Client: The target is a polysaccharide deacetylase family protein from Pseudomonadota.

Target sequence: MSQGTHVNVRNETPPPLRRLDGRTSRICLTFDDGPDPEWTPRFLDVLEEARVRATFFVVGHAARRYRTLLRHIAAAGHEIGNHTYAHRHPWTLTPTDARREVEDGSAAIADVLGQAPRLFRPPHGRLRPTMTEAAGAQGQRTVLWSLSARDWGAFAQASRIESRLSRAAAGDIVLMHDGRNRRNHPWETLHALPALLGRLRKAGLEPKPIPPQAATGRRQKHTGPSQPAGSRGGARAAVGSVSSP

Starting binder: MTKEEFEEYIKKTNKEFEEEMKVMKKWYEEDPSYYGFKGKTKKWIDKYIKRFYKFWEKILKKQWKKFK

In silico complex, binder last:
Amino acid sequence: MSQGTHVNVRNETPPPLRRLDGRTSRICLTFDDGPDPEWTPRFLDVLEEARVRATFFVVGHAARRYRTLLRHIAAAGHEIGNHTYAHRHPWTLTPTDARREVEDGSAAIADVLGQAPRLFRPPHGRLRPTMTEAAGAQGQRTVLWSLSARDWGAFAQASRIESRLSRAAAGDIVLMHDGRNRRNHPWETLHALPALLGRLRKAGLEPKPIPPQAATGRRQKHTGPSQPAGSRGGARAAVGSVSSP
Amino acid sequence: MTKEEFEEYIKKTNKEFEEEMKVMKKWYEEDPSYYGFKGKTKKWIDKYIKRFYKFWEKILKKQWKKFK
């Protein structure tokens, strides 16, 4: 029974991971668009003080430029994921260039760390079949999120980030940004982070890196009978939330 | 690159794009909520796909300008 990972009715590539199995006390904090020499070190300090580990989806050209910083992230026990080489918008690429963005991002990280990343997240969360396939061929699981800080744009104040993240729960994969661009507000995220960590500690939730072999977060099917798409995980996820700076 | 080689490249690239679009349509048919289409009407999904084709047309025009 191998041909048919048709148990996965979508295709032979595992579906994107949006959340963890609901029986875990684990929560995964994730940070996109780094390494950023100004902001990433400050996030690392906060995470170290709280004694937690996270997942960083890094842009390949930044990984090559800030090699020492990338090595520090990894040495601190955080997971490193592939966020393409240049963070180009997936819809602006030919299939060949989309594939190359994934492959070059992976190569840049491997050149610096000595091992290929095991996770991939597409720019803006925009799933593109060519990219998910290229990531899978590299042994990388495609990861999205179940809860977003929405730490970009006009409504990215720290108090709003705190409010959005107040419902963080077991199995969540939380989207944040440590990398600065025109729209990301890493200073607001950084300001909100200690309150989030304190709340998680009180709730008994343990921030850990995303395990690359994690089961699909489709716990709505754990009881056997197939469930409509409206089960908790699917309905609660910011479905269609494919936009992210 | 010759004109004939460029035209063959465009033909291959367009074929790859169309195969990719078939996969996206299949995602919608099998589990639209999982792939981010939950609660979206068929009209919205058609508009979303049409927008992706508009981007593709721009890519092709850019490739031809570059060839000249």

Consultant: All structures and binding effects here are model predictions, so experiments could show something different.

Client: What happens when the binder takes Glu20Asp, Met24Tyr, Tyr34Leu and Ile49Val in the opening round?

Consultant: Computed binding goes up, and this becomes the working design. In the first helix, the shorter Asp20 keeps the salt bridge to target Arg128 and one hydrogen bond to Thr130. Tyr24 covers target Pro129 as methionine did, while adding packing on Leu127 and a hydrogen bond to its backbone. In the binder's loop, Leu34 keeps target Pro15, gives up Pro16 and makes a backbone hydrogen bond to Arg18, while binder Tyr35 settles against both prolines. Val49 makes no lasting contact. The pose moves, and no single edit can take the credit.

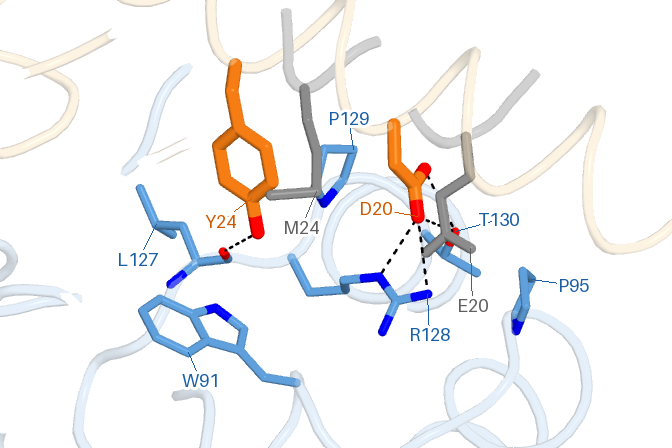
Glu20Asp and Met24Tyr near target Leu127, Arg128, Pro129 and Thr130, with old side chains gray, new ones orange and target residues blue. In every panel, a dashed line is a polar contact in that particular model; the text follows the consensus of the predictions, so the two can differ.

Client: What about Lys40Val, in the loop?

Consultant: It is computed to be strongly unfavorable. Lys40 has no steady hold on the target, yet the variant cannot be placed reliably. Contacts don't explain this; a branched, hydrophobic valine may suit the loop poorly.

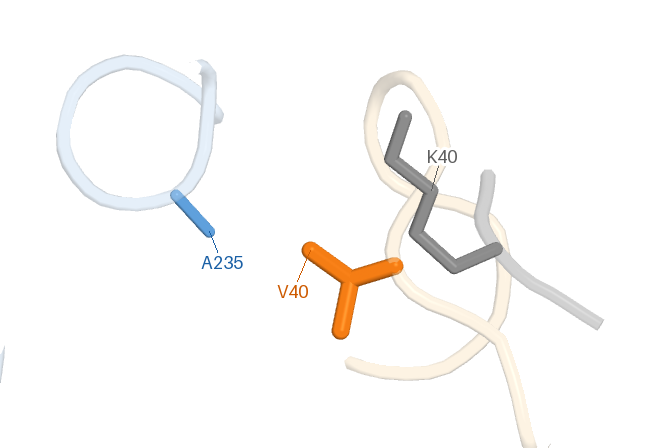
Lys40Val near target Ala235.

Client: And Glu19Asn, in the first helix?

Consultant: That is expected to help, and it joins the working design. Neither side chain steadily touches the target, so the effect is presumably indirect. The binder shifts, and its Phe55 gains packing on target Thr92.

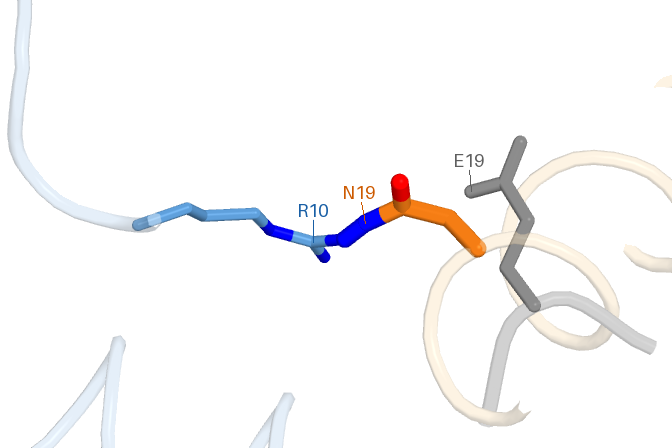
Glu19Asn near target Arg10.

Client: How does Phe17Thr fare, in the same helix?

Consultant: It is expected to hurt, so Phe17 stays. Both residues only graze target Pro95, and the altered pose even adds contacts elsewhere. Perhaps the ring supports the binder's own packing, or threonine suits the helix less well.

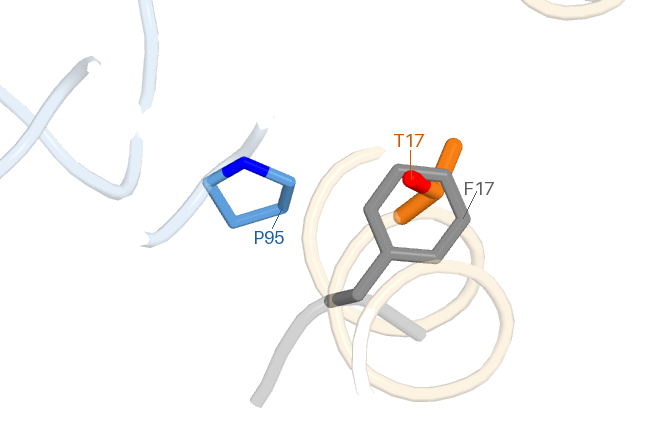
Phe17Thr beside target Pro95.

Client: Suppose we combine Glu16Ser, Lys26Trp, Leu34Gln and Ile59Leu?

Consultant: Computed binding drops sharply, with no dependable pose. In the working design, Glu16 rests on target Pro95 and pairs with Arg99, a salt bridge serine cannot make. Leu34 meets target Pro15, Ile59 meets Thr92 and Leu93, and Lys26 has no regular partner. Losing the charge pair could matter, but the edits cannot be separated.

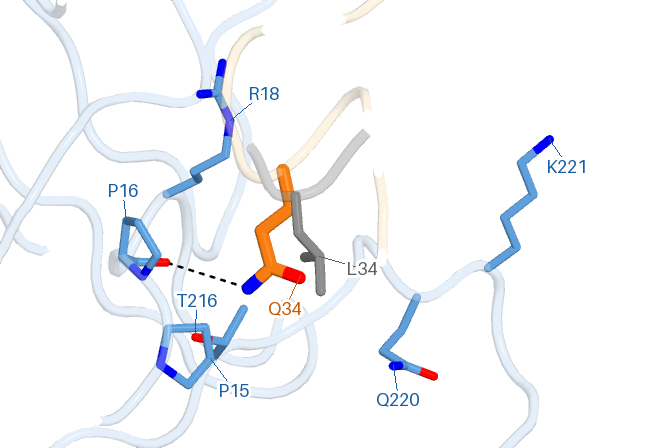
Leu34Gln near target Pro15, Pro16 and Arg18.

Client: What does Lys38Asp do in the loop?

Consultant: It gives what is expected to be a much weaker binder, with an uncertain placement. Lys38 has no lasting target contact, so no lost interaction accounts for it. Reversing the charge might disturb the loop.

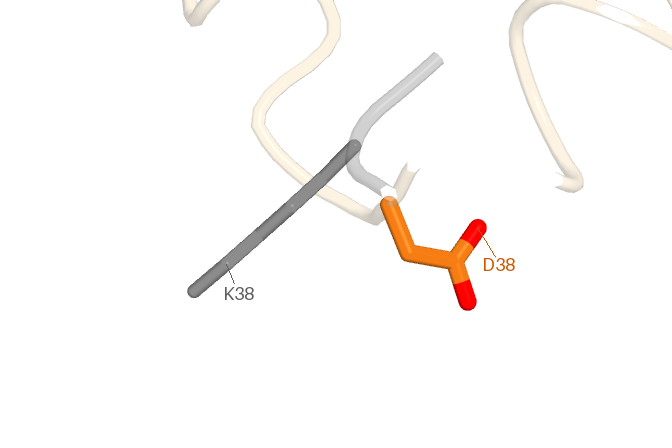
Lys38Asp, with no target residue close enough to draw.

Client: How about Asn19Trp, Trp27Tyr, Tyr35Phe and Arg51Val?

Consultant: The set is computed to be highly unfavorable, and no convincing complex emerges. Binder Trp27 normally spans target Leu127, Pro129 and Thr132, while Tyr35 lies on Pro15, Pro16 and Leu127. A smaller ring and a missing hydroxyl could loosen that patch. The other two positions lack steady contacts, but may also contribute.

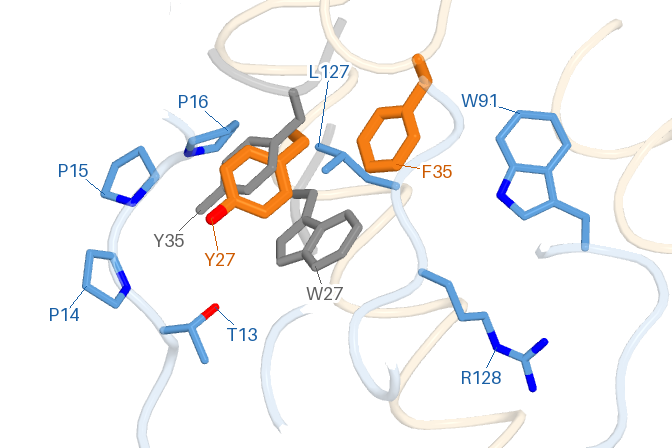
Trp27Tyr and Tyr35Phe near target Pro15, Pro16, Leu127 and Arg128.

Client: What comes of Asp31Glu with Phe52Leu?

Consultant: Computed binding rises substantially, and both edits enter the working design. Loop position 31 makes no steady contact before or after. In the second helix, Leu52 packs on target Trp91 as phenylalanine did. The pose changes, and binder Phe17, Asp20, Met21 and Tyr24 also lie against Trp91. The smaller leucine may let the helices close around that ring, though its effect isn't isolated from Glu31's.

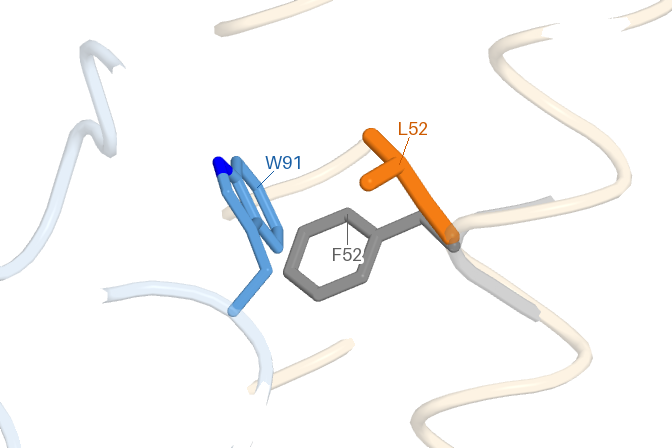
Phe52Leu beside target Trp91.

Client: And Lys38Gly with Tyr48Ile?

Consultant: They are expected to hurt badly, leaving the pose unresolved. Binder Tyr48 packs on target Arg126 and hydrogen-bonds to it, and isoleucine has neither the ring nor the hydroxyl. Lys38 just brushes target Pro225 and Gln227, but glycine could make the loop floppier. Either edit may be responsible.

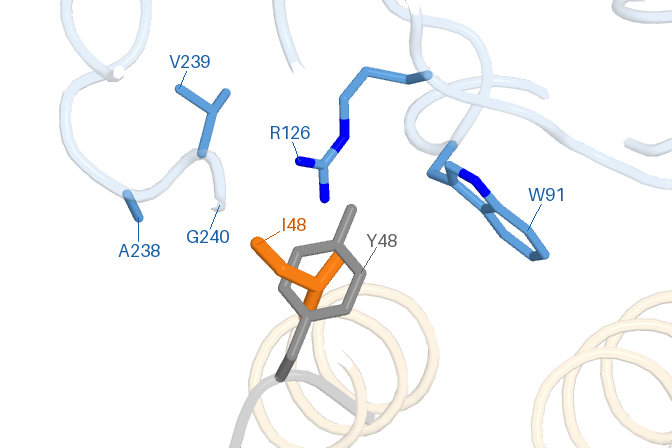
Tyr48Ile near target Trp91 and Arg126.

Client: What if the round is Val23Ala and Phe55Gly?

Consultant: Computed binding goes down. Ala23 still reaches target Pro129, but Gly55 loses the phenylalanine's packing on Trp91 and Thr92. As the binder repositions, its Phe17, Asp20 and Met21 also leave Trp91. New hydrogen bonds from binder Tyr24 to target Trp91 and Leu127 apparently don't compensate.

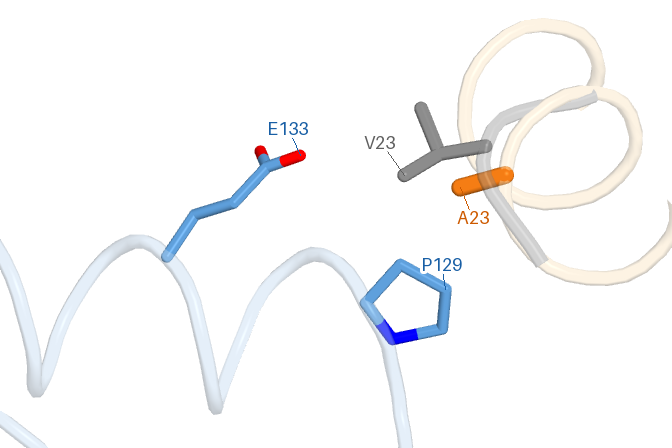
Val23Ala near target Pro129 and Glu133.

Client: What about Phe17Arg, Trp44Tyr, Arg51Asn and Phe55Asp?

Consultant: That variant is expected to be a far weaker binder, and it has no trustworthy pose. Phe17 and Phe55 both pack on target Trp91, so two charges replace nonpolar contacts with that ring, a plausible cause. Binder Trp44 lies against target Gly240, while Arg51 has no steady partner. Their share is unknown.

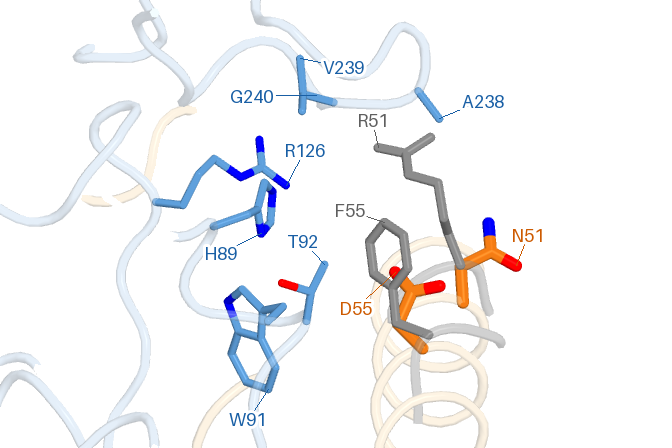
Phe55Asp and Arg51Asn near target His89, Trp91, Thr92 and Arg126.

Client: How does Phe17Thr do alongside Val23Thr?

Consultant: The pair is computed to be very unfavorable. Thr23 keeps valine's contact with target Pro129, but Thr17 loses Trp91 and only skims Pro95. Binder Asp20, Met21 and Tyr24 lose their packing on Trp91 too, despite new contacts elsewhere. This fits the earlier predicted cost of Phe17Thr, although a hydroxyl against Pro129 may add to it.

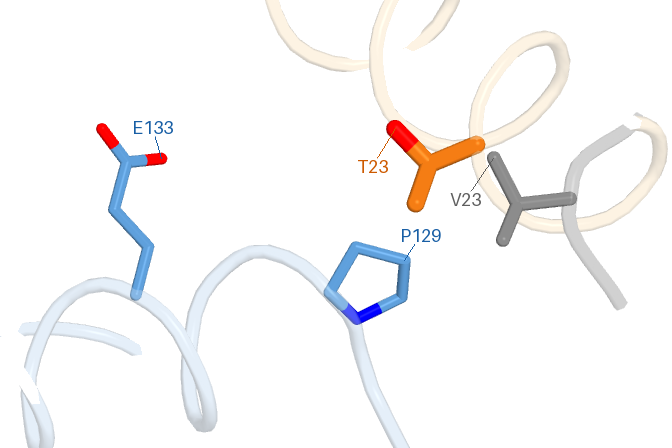
Val23Thr near target Pro129 and Glu133.

Client: And Tyr35Phe, Lys38Tyr, Arg51Ile and Gln63Leu together?

Consultant: Computed binding falls steeply, and the binder's position becomes uncertain. Only Tyr35 has substantial contacts, on target Pro15, Pro16 and Leu127. Lys38 and Gln63 touch the target lightly, and Arg51 has no regular contact. Every edit removes a polar group or charge, but the contacts single out no cause.

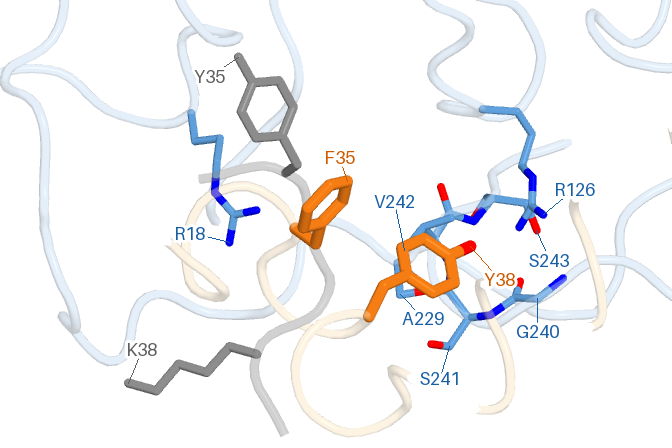
Tyr35Phe and Lys38Tyr near target Arg18, Arg126 and Gly240.

Client: What happens with Ile45Val and Arg51Lys?

Consultant: Computed binding is about the same, so the working design stands. These second-helix positions make no steady target contact in either version. The pose moves, but each swap keeps its chemical character, which may be why they are tolerated.

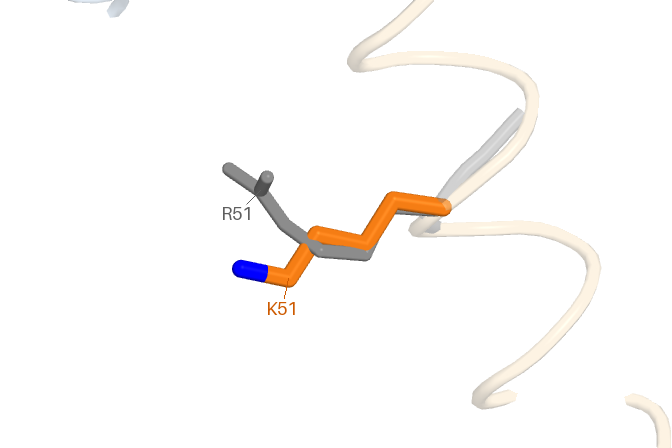
Arg51Lys, with no target residue near enough to show.

Client: How about Tyr24Glu with Arg51Asn?

Consultant: This is expected to hurt considerably. Glu24 still touches target Trp91 and Pro129, but offers a charge where tyrosine offered a ring, probably a poor match for those surfaces. Position 51 remains without steady contact. In the shifted pose, binder Trp27 loses target Arg128, and Tyr48 loses its hydrogen bond to Arg126. Neither edit is isolated.

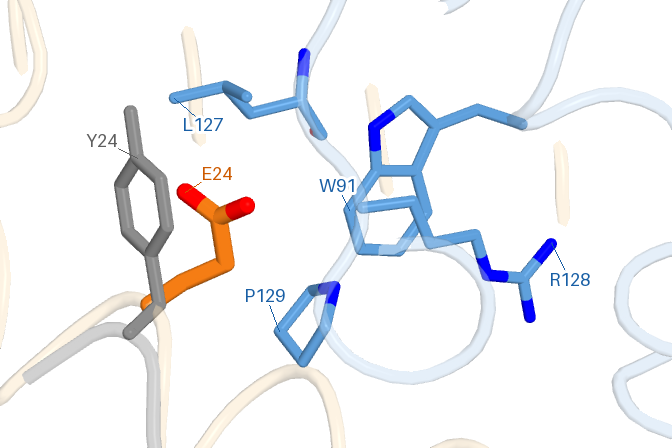
Tyr24Glu near target Trp91, Leu127, Arg128 and Pro129.

Client: What does Lys40Val do on the current working design?

Consultant: It is again computed to be unfavorable, though less severely. Neither residue steadily contacts the target, but the binder moves and its Trp27 comes off target Arg128. An indirect effect through the loop would fit both results.

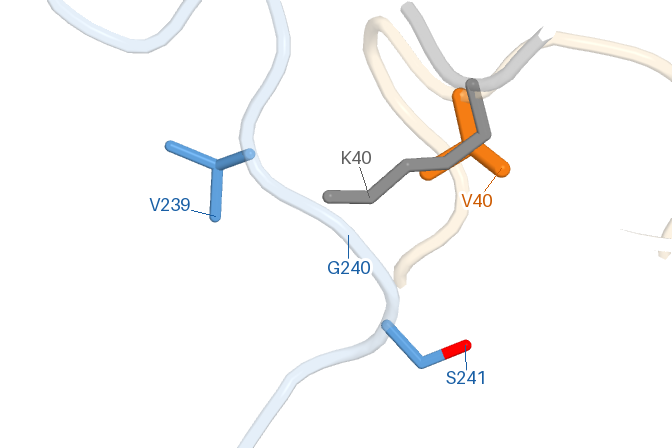
Lys40Val near target Val239, Gly240 and Ser241.

Client: Which design comes out best overall?

Consultant: The one carrying Glu19Asn, Glu20Asp, Met24Tyr, Asp31Glu, Tyr34Leu, Ile49Val and Phe52Leu. It is expected to be a much stronger binder than the start, and its interface is predicted with confidence.

Final binder: MTKEEFEEYIKKTNKEFENDMKVYKKWYEEEPSLYGFKGKTKKWIDKYVKRLYKFWEKILKKQWKKFK

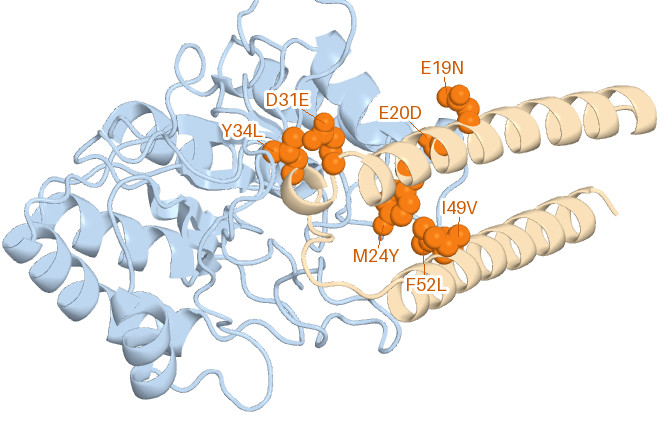
The whole final complex, with the target pale blue, the binder pale orange and side chains that differ from the start as orange spheres.

Client: So what does this target want from a binder?

Consultant: The predictions favor enclosing target Trp91 with aromatic and nonpolar side chains from both helices: binder Phe17, Met21, Tyr24, Leu52 and Phe55. Binder Val23, Tyr24 and Trp27 cover target Pro129, Leu34 and Tyr35 lie on Pro15, and Trp56 and Ile59 pack on Pro95 and Thr92 with Leu93, respectively.

They also favor polar partners for the target's arginines: acidic binder Glu16 for Arg99, acidic Asp20 for Arg128 and nearby Thr130, and Tyr48 for Arg126. Most of these positions were edited only in groups, or never, so their individual worth is uncertain.

The predictions argue against small or charged replacements for the aromatic residues around Trp91, and against Lys38Asp or Lys40Val in the binder's loop, even though those lysines make little or no contact with the target.